# Side-chain chemistry at an antibody interface with an AlpA family protein

A surface that mixes charged and hydrophobic side chains poses a double problem: a binder must cover the nonpolar groups while leaving the charges paired or solvated. The site considered here, on an AlpA family phage regulatory protein from Aeromonas, sets arginines, lysines and aspartates among aromatic rings and prolines. The binder is an antibody Fv.

Target sequence: MSQTAQLIDQNGLCHKLAISRPTLWRRRKDDPAFPKPIFIGPRAVRFCLADVEAYIEHLAAKGGRK

Starting Fv: VH: QVQLQESGPGLVKPSETLSLTCTVSGGSISFSNFFWGWIRQPPGKGLEWIGSIYYSGSTNYNPSLKSRVTISVDTSKNQFSLKMNSMTAADTAVYYCARSPVYTTLLGLESFPLFIVYWGQGTLVTVSS VL: QSALTQPPSVSGAPGQRVAISCTGSSANIGANNFVHWYQQLPRTAPKLLIYGSDDRDSGVPDRFSGSQSGTSASLVITGLQPEDEADYFCQSYDPSLSALVFGTGTKVTVL

This is the structural model for those sequences.
């Protein structure tokens, strides 16, 4: 079953990651694992939900459960 | 914290080739989230974008300079470089290396670098006989 | 080669408001492309100040704000401080030139 592409904006990403806008920006500029923003038109930037979910799994793995 | 440092000759004779290197520390040039670029600023004047490179070797050049500019990456040294042929007095400037974020499109292609987040300290290059 | 137009200088007393205009064309700012702003303190490299037309970089005080409308953008500094004395450059992307384009620069003087 192919995954349905869904896009969220910066506010939705902050909500999903439970982080502030300043923290989101620091991640965007410095974290090489951070989801690449998608340019969908003039001044219109989104994030793919599947990439965001993969990033959440990445963060969970780094946090360690052992 | 990522740091960018330009190196190369401060003096170039007319018609010669400028060769500059940017050494990246505190981060990897191979990360797919970044473009690496060169910008210059003639003394007392504005900024001009020269070009940028992705770690894969894919380049974008300012069309006004493209015929004499080559940007390259050496991932083993964590460096990228600028060569500019046929230097003239008009090319006297401070040269900056830079890091920009990557954007993509709905097709998954990497987009053009749109702005600069980190700048190097700059190196003055004087073209004089 | 093409540049966005900025006033060469603006000035204000400490505590005052100054505004810096950045005027482009239908091909860049008028096509709704983002406008970014850089601060260049004397004898230093430029530093990102505003990205995406109205968002501040980390550590930038909220007395700096950006906006964009039509073919123009504006940087506003409220509560002007002596350390704000610098050159300010706007920047956008111009798809007709396939190039990043910078403004001509504005020197802010604090009186």
């Amino acid at each position: 079953m192919s995954q349905t592409a869904q896009l969220i904006d910066q506010n939705g990403l902050c909500h999903k990651l439970a982080i502030s806008r300043p923290t989101l920006w620091r991640r965007r500029k410095d974290d090489p694992a951070f989801p690449k923003p998608i340019f969908i038109g003039p001044r219109a930037v989104r994030f793919c939900l599947a990439d965001v979910e993969a990033y959440i799994e990445h963060l969970a793995a780094k946090g360690g459960r052992k | 914290q990522v740091q960018l440092q330009e190196s190369g000759p401060g003096l170039v004779k007319p018609s010669e080739t400028l060769s500059l290197t940017c050494t990246v520390s505190g981060g990897s040039i191979s990360f797919s989230n970044f473009f690496w670029g060169w910008i210059r600023q003639p003394p007392g004047k504005g900024l001009e974008w020269i070009g940028s490179i992705y770690y894969s070797g894919s380049t974008n050049y300012n069309p006004s300079l493209k015929s004499r500019v080559t940007i390259s990456v050496d991932t083993s040294k964590n460096q990228f470089s600028l060569k500019m042929n046929s230097m003239t007095a008009a090319d006297t400037a401070v040269y900056y290396c830079a890091r920009s974020p990557v954007y993509t499109t709905l097709l998954g292609l990497e987009s053009f670098p749109l702005f600069i987040v980190y700048w190097g300290q700059g190196t003055l290059v004087t073209v004089s006989s | 080669q093409s540049a966005l137009t900025q006033p060469p200088s603006v000035s204000g007393a400490p505590g005052q408001r100054v505004a810096i205009s950045c005027t482009g064309s239908s091909a860049n700012i008028g096509a709704n492309n983002f406008v970014h702003w850089y601060q260049q303190l004397p004898r230093t490299a430029p530093k990102l100040l505003i990205y995406g037309s109205d968002d501040r970089d980390s550590g930038v005080p909220d007395r700096f704000s950006g906006s964009q409308s039509g073919t123009s953008a504006s940087l506003v500094i409220t509560g002007l401080q002596p350390e704000d004395e610098a050159d300010y450059f706007c920047q956008s992307y111009d798809p007709s030139l396939s190039a990043l384009v910078f403004g001509t620069g504005t020197k802010v003087t604090v009186l």

Antibody residues are labelled HC (heavy chain) or LC (light chain) and numbered sequentially along each chain; unlabelled residues belong to the target. Each design is compared with the parent sequence, the best found up to that point. All structures and outcomes come from computational prediction, and none from laboratory measurement.

1. The first design has serine in place of HC Arg99, tyrosine in place of HC Phe115, phenylalanine in place of HC Tyr118 and serine in place of LC Tyr51. Predicted binding is much weaker. In the parent, HC Arg99 forms a salt bridge with Asp30, HC Tyr118 hydrogen-bonds to that aspartate, and the other two residues lie against Trp25. Removing both polar partners of Asp30 is plausibly costly, but the new complex cannot be modelled reliably.

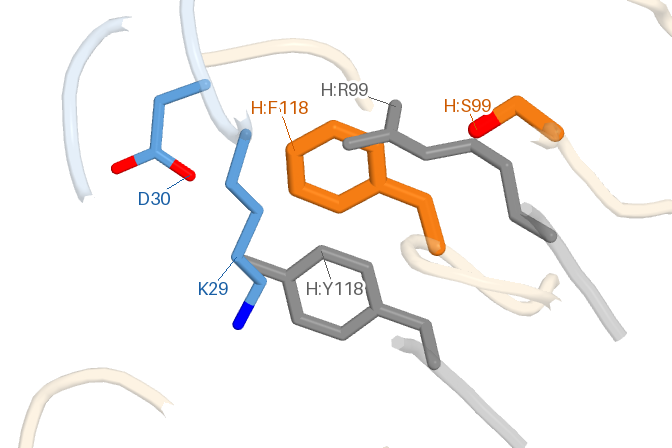
Serine replaces HC Arg99 and phenylalanine replaces HC Tyr118 near Lys29 and Asp30, with old side chains gray, new ones orange and target residues blue. Only one of the repeated predictions is pictured each time, with dashes for its possible hydrogen bonds; the text follows the consensus of the predictions, so the two can differ.

2. Glutamine in place of HC Thr104, with isoleucine in place of both LC Tyr51 and LC Asp57, is expected to reduce affinity sharply. The parent's LC Asp57 pairs with Lys29 and hydrogen-bonds to Trp25, neither of which a hydrocarbon side chain can do. HC Thr104 normally rests against Lys36, and LC Tyr51 against Trp25. Again no dependable binding geometry emerges, so the cause is uncertain.

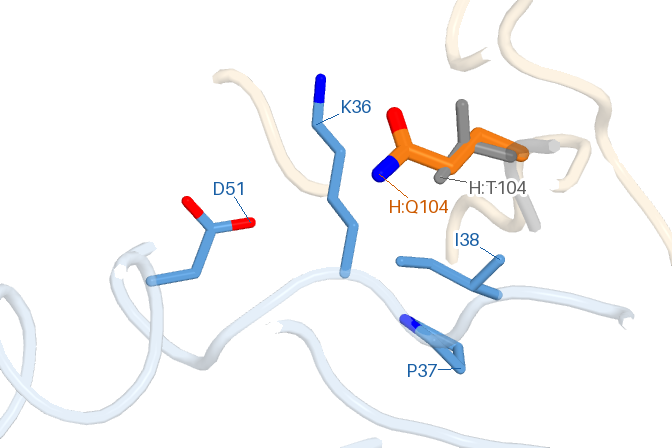
Glutamine replaces HC Thr104, shown with Lys36, Pro37 and Ile38.

3. With tryptophan in place of HC Phe31, predicted binding is stronger. Both rings pack against Pro32, and the broader indole may cover the proline more fully. Nearby, HC Tyr54 gains a hydrogen bond to Lys36 and HC Ser32 now engages that lysine through a backbone hydrogen bond, although LC Gln68 loses its packing on Arg43. This design becomes the parent.

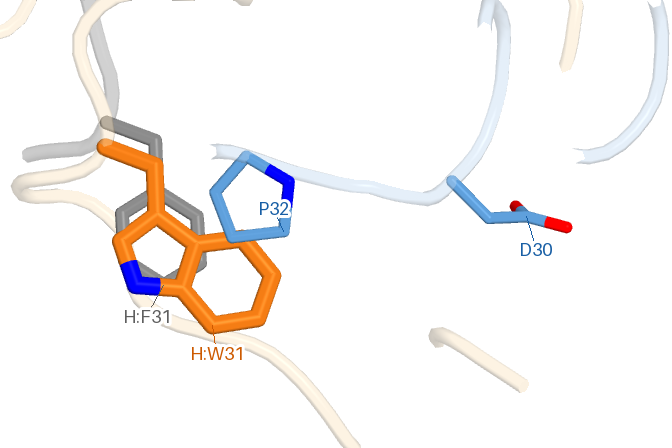
Tryptophan replaces HC Phe31 beside Asp30 and Pro32.

4. This design carries isoleucine in place of HC Phe115, phenylalanine in place of LC Tyr51 and aspartate in place of LC Ser53. It outperforms the parent in silico. The first two positions still pack on Trp25, while the aspartate turns a glancing contact with Arg43 into a salt bridge. Charge pairing is an attractive explanation, though the substitutions are not separated here. All three are carried forward.

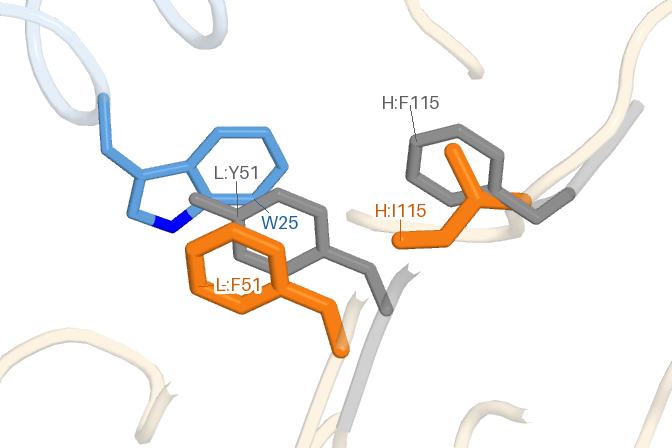
Phenylalanine replaces LC Tyr51 and isoleucine replaces HC Phe115 around Trp25.

5. Phenylalanine in place of both HC Tyr103 and HC Leu114, with valine in place of LC Asn33, leaves predicted binding essentially unchanged. HC Phe103 keeps the tyrosine's contacts with Pro37, Phe39 and Val45 and adds Arg28, while HC Phe114 settles against Phe39. LC Asn32, however, loses its packing on Pro42. Extra aromatic contact brings no evident net benefit, and the parent is retained.

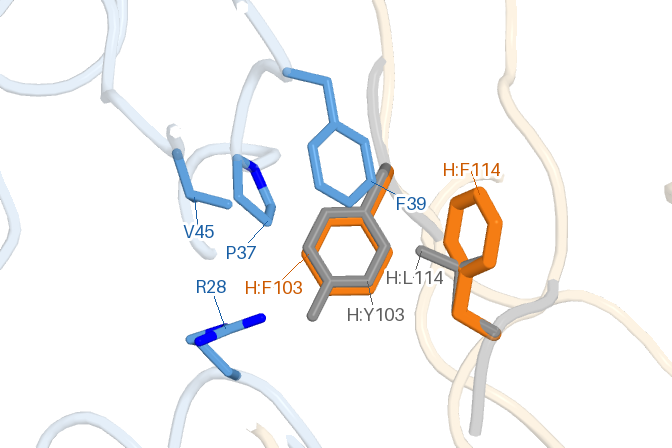
Phenylalanines replace HC Tyr103 and HC Leu114, shown with Arg28, Pro37, Phe39 and Val45.

6. Next come asparagine in place of HC Tyr103, glutamine in place of HC Glu110, isoleucine in place of LC Asn33 and valine in place of LC Pro95. Together they are expected to enhance affinity. HC Asn103 gives up packing on Pro37 and Val45, keeps Phe39 and hydrogen-bonds to Arg28. HC Pro101 now packs on Trp25, and LC Phe34 on Phe39, suggesting that the smaller residue lets its neighbours approach. The other new residues touch the target lightly or not at all, but may act indirectly. All four enter the parent sequence.

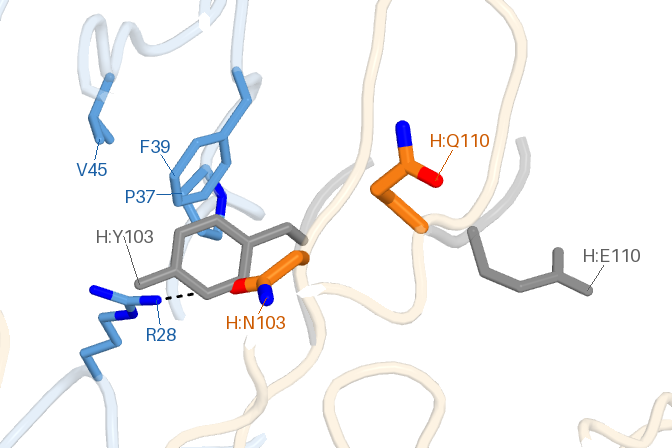
Asparagine replaces HC Tyr103 and glutamine replaces HC Glu110, shown with Arg28, Pro37, Phe39 and Val45.

7. With leucine in place of HC Pro101, serine in place of HC Thr105 and tyrosine in place of LC Phe51, the design underperforms badly in silico. The leucine still meets Trp25 and Arg28, and the tyrosine still meets Trp25, but HC Val102 and HC Thr104 lose their packing on Lys36. Because proline restricts backbone rotation, its removal may reshape this loop, CDR-H3.

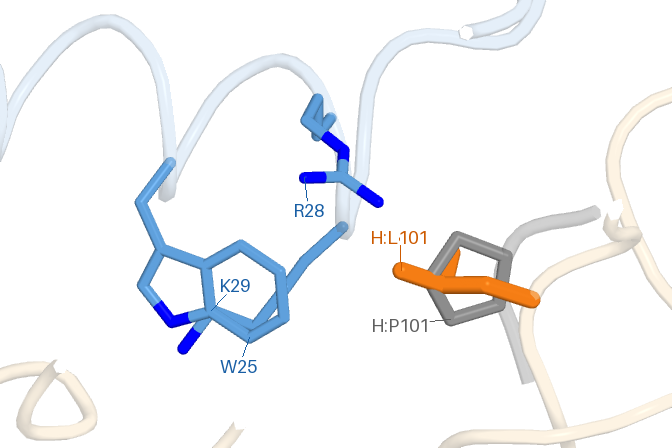
Leucine replaces HC Pro101 near Trp25, Arg28 and Lys29.

8. Methionine in place of HC Pro101, on its own, gives weaker predicted binding. The longer side chain reaches Lys29 as well as Trp25 and Arg28, yet HC Asn103 loses its hydrogen bond to Arg28 and HC Phe34 its packing on Asp30. Proline's compact, rigid ring appears to be worth more than added reach.

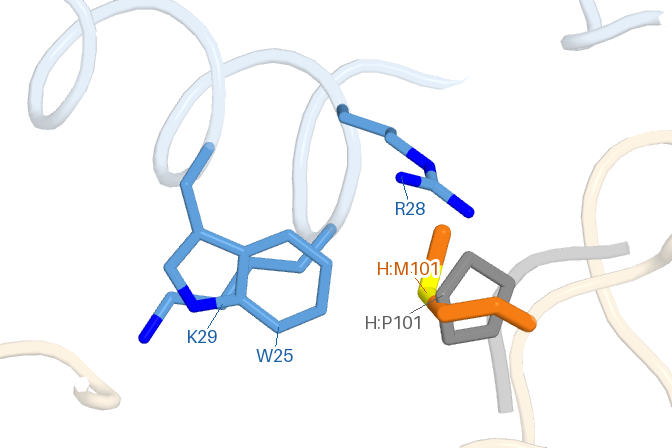
Methionine replaces HC Pro101 beside Trp25, Arg28 and Lys29.

9. Glutamine in place of LC Asn32 performs about as well as the parent in silico. The backbone hydrogen bond with Arg43 survives, while the asparagine's side-chain hydrogen bond and packing disappear. Those contacts seem to contribute little, and the parent is kept.

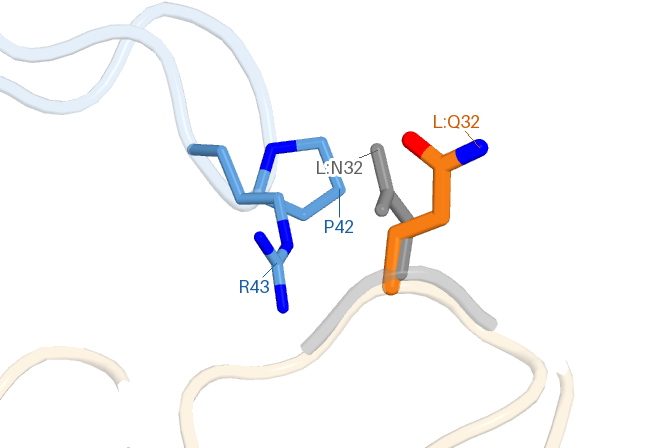
Glutamine replaces LC Asn32 next to Pro42 and Arg43.

10. This design has isoleucine in place of HC Thr104, leucine in place of HC Tyr118, serine in place of LC Phe34 and tyrosine in place of LC Phe51. A large drop in affinity is expected. The isoleucine preserves main-chain pairing with Pro37 and Phe39 but lacks the hydroxyl that bonds to the Pro37 backbone. The leucine abandons Asp30, and the serine forfeits packing on Phe39 and Arg43. Any of these losses could contribute.

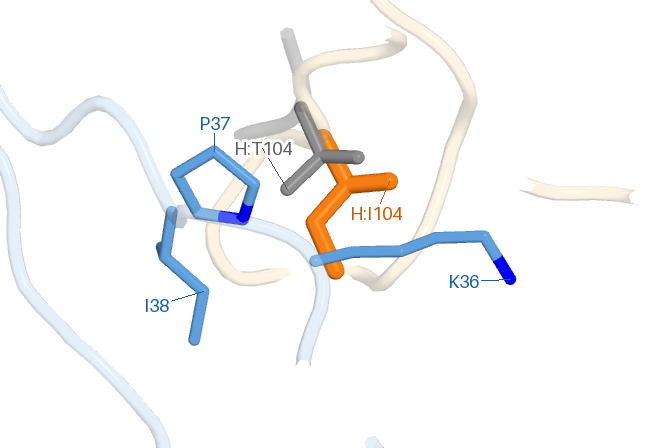
Isoleucine replaces HC Thr104 beside Lys36, Pro37 and Ile38.

11. Glutamate in place of HC Phe34, phenylalanine in place of HC Thr104, and glutamine in place of both HC Ile115 and LC Phe34 make predicted binding far weaker. The HC Phe34 ring covers Lys29, Asp30 and Pro32 in the parent, whereas glutamate makes no lasting contact, perhaps because Asp30 repels it. Neighbouring HC Asn33 loses its hydrogen bonds to the backbone of Asp31 and Pro32, and HC Phe104 no longer bonds to Pro37.

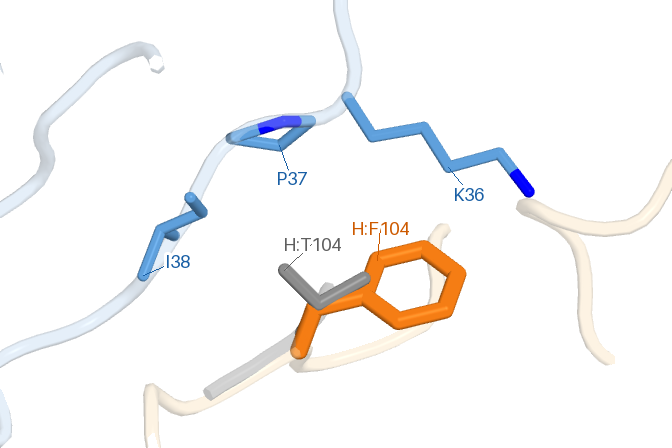
Phenylalanine replaces HC Thr104 near Lys36, Pro37 and Ile38.

12. Lysine in place of HC Arg99, leucine in place of HC Val117 and glycine in place of LC Ser58 are together expected to reduce affinity greatly. Lysine keeps the hydrogen bond to the Lys29 backbone but misses the Asp30 salt bridge, so preserving a charge need not preserve its geometry. Glycine loses the serine's hydrogen bond to Lys29. The leucine packs on Trp25 and Lys29 as valine does, but HC Pro101 slips away from Trp25.

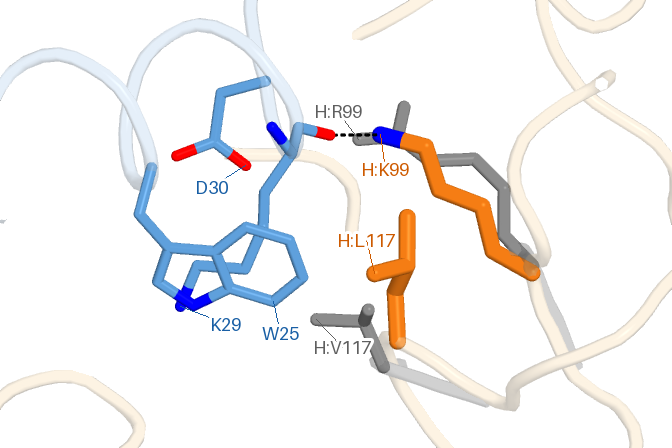
Leucine replaces HC Val117 and lysine replaces HC Arg99 near Trp25, Lys29 and Asp30.

13. A design with threonine in place of LC Ala31, glutamate in place of LC Asp53 and leucine in place of LC Ser58 underperforms in silico. The threonine remains peripheral, and the glutamate keeps the Arg43 salt bridge, although LC Gln68 loses its hydrogen bond to that arginine. The leucine trades a hydrogen bond to Lys29 for packing on Pro22, Trp25, Arg26 and Lys29. Broader nonpolar contact apparently fails to offset the polar losses.

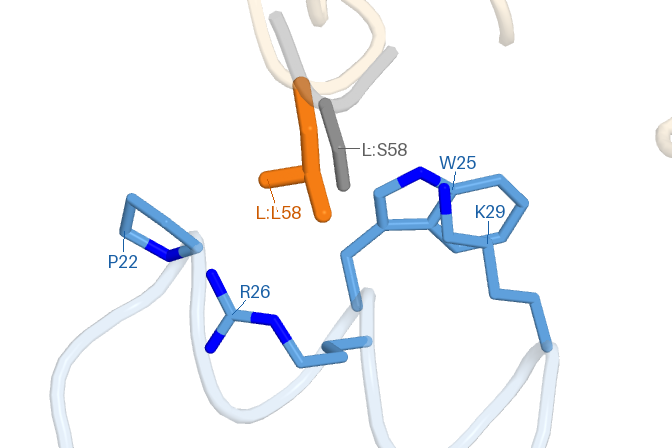
Leucine replaces LC Ser58 among Pro22, Trp25, Arg26 and Lys29.

14. With phenylalanine in place of HC Trp31, threonine in place of HC Val102 and tyrosine in place of LC Phe51, predicted binding is much weaker. The two rings keep their partners, Pro32 and Trp25, but the more polar threonine only grazes Lys36, whose side chain the valine packs against. HC Thr104 also loses its packing on Lys36. Undoing the tryptophan of design 3 probably adds to the cost.

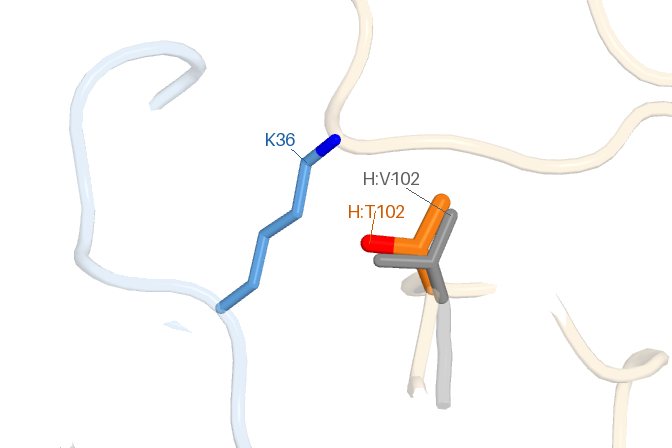
Threonine replaces HC Val102 near Lys36.

15. Phenylalanine in place of HC Ile115, a lone reversion, is expected to reduce affinity substantially. Either residue packs on Trp25, but with the ring present HC Pro101 loses its own contact there. In this parent, the smaller isoleucine seems to leave room for both residues against the indole.

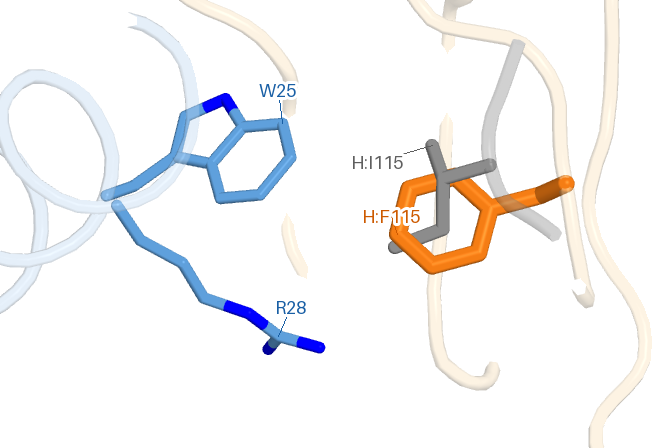
Phenylalanine replaces HC Ile115 beside Trp25 and Arg28.

16. Arginine in place of LC Asp53 weakens predicted binding. A salt bridge with Arg43 gives way to a close approach of like charges, and LC Gln68 loses its hydrogen bond to Arg43. This single substitution supports the inference that the position benefits from negative charge.

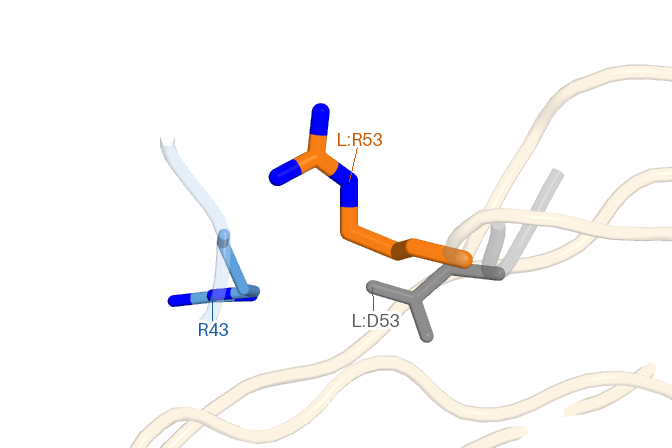
Arginine replaces LC Asp53 close to Arg43.

The best sequence overall is design 6, which also inherits the substitutions of designs 3 and 4. Its interface is modelled with confidence, and its predicted binding is far stronger than that of the starting Fv.

Final Fv: VH: QVQLQESGPGLVKPSETLSLTCTVSGGSISWSNFFWGWIRQPPGKGLEWIGSIYYSGSTNYNPSLKSRVTISVDTSKNQFSLKMNSMTAADTAVYYCARSPVNTTLLGLQSFPLIIVYWGQGTLVTVSS VL: QSALTQPPSVSGAPGQRVAISCTGSSANIGANIFVHWYQQLPRTAPKLLIFGDDDRDSGVPDRFSGSQSGTSASLVITGLQPEDEADYFCQSYDVSLSALVFGTGTKVTVL

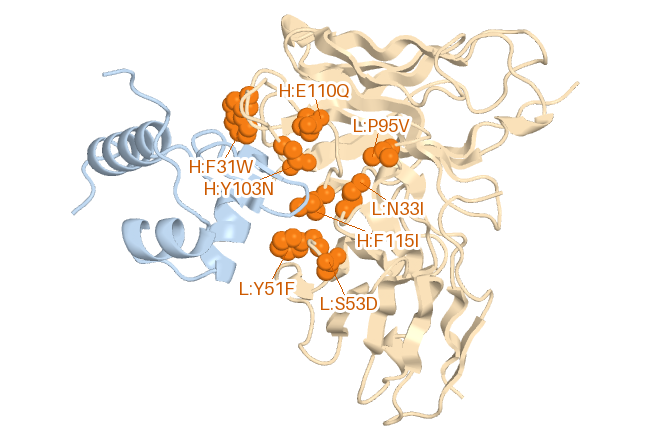
The final complex is shown with the target pale blue, the binder pale orange and side chains that differ from the start as orange spheres.

Against this target, the predictions favor closely fitted hydrophobic packing surrounded by well-placed polar partners. Trp25 is enclosed by compact HC Pro101, HC Ile115 and HC Val117, together with LC Phe51. Pro32 suits the broad ring of HC Trp31, with HC Phe34 alongside. HC Val102 packs on Lys36, HC Thr104 hydrogen-bonds to the backbone of Pro37 and Phe39, and LC Phe34 covers Phe39 and Arg43.

Among the charged residues, Asp30 is met by HC Arg99 and HC Tyr118, and Arg28 by the small amide of HC Asn103. The LC aspartates at positions 53, 55 and 57 pair with Arg43, Arg21 and Lys29 respectively, with LC Ser58 also bonding to Lys29.

The single substitutions argue against extra bulk at HC 115, losing the proline at HC 101 and positive charge at LC 53. Less directly, the combined designs discourage removing the partners of Asp30 and Lys29 or replacing HC Thr104. Throughout, the predictions favor side chains that preserve their neighbours' interactions over those that merely touch more of the target.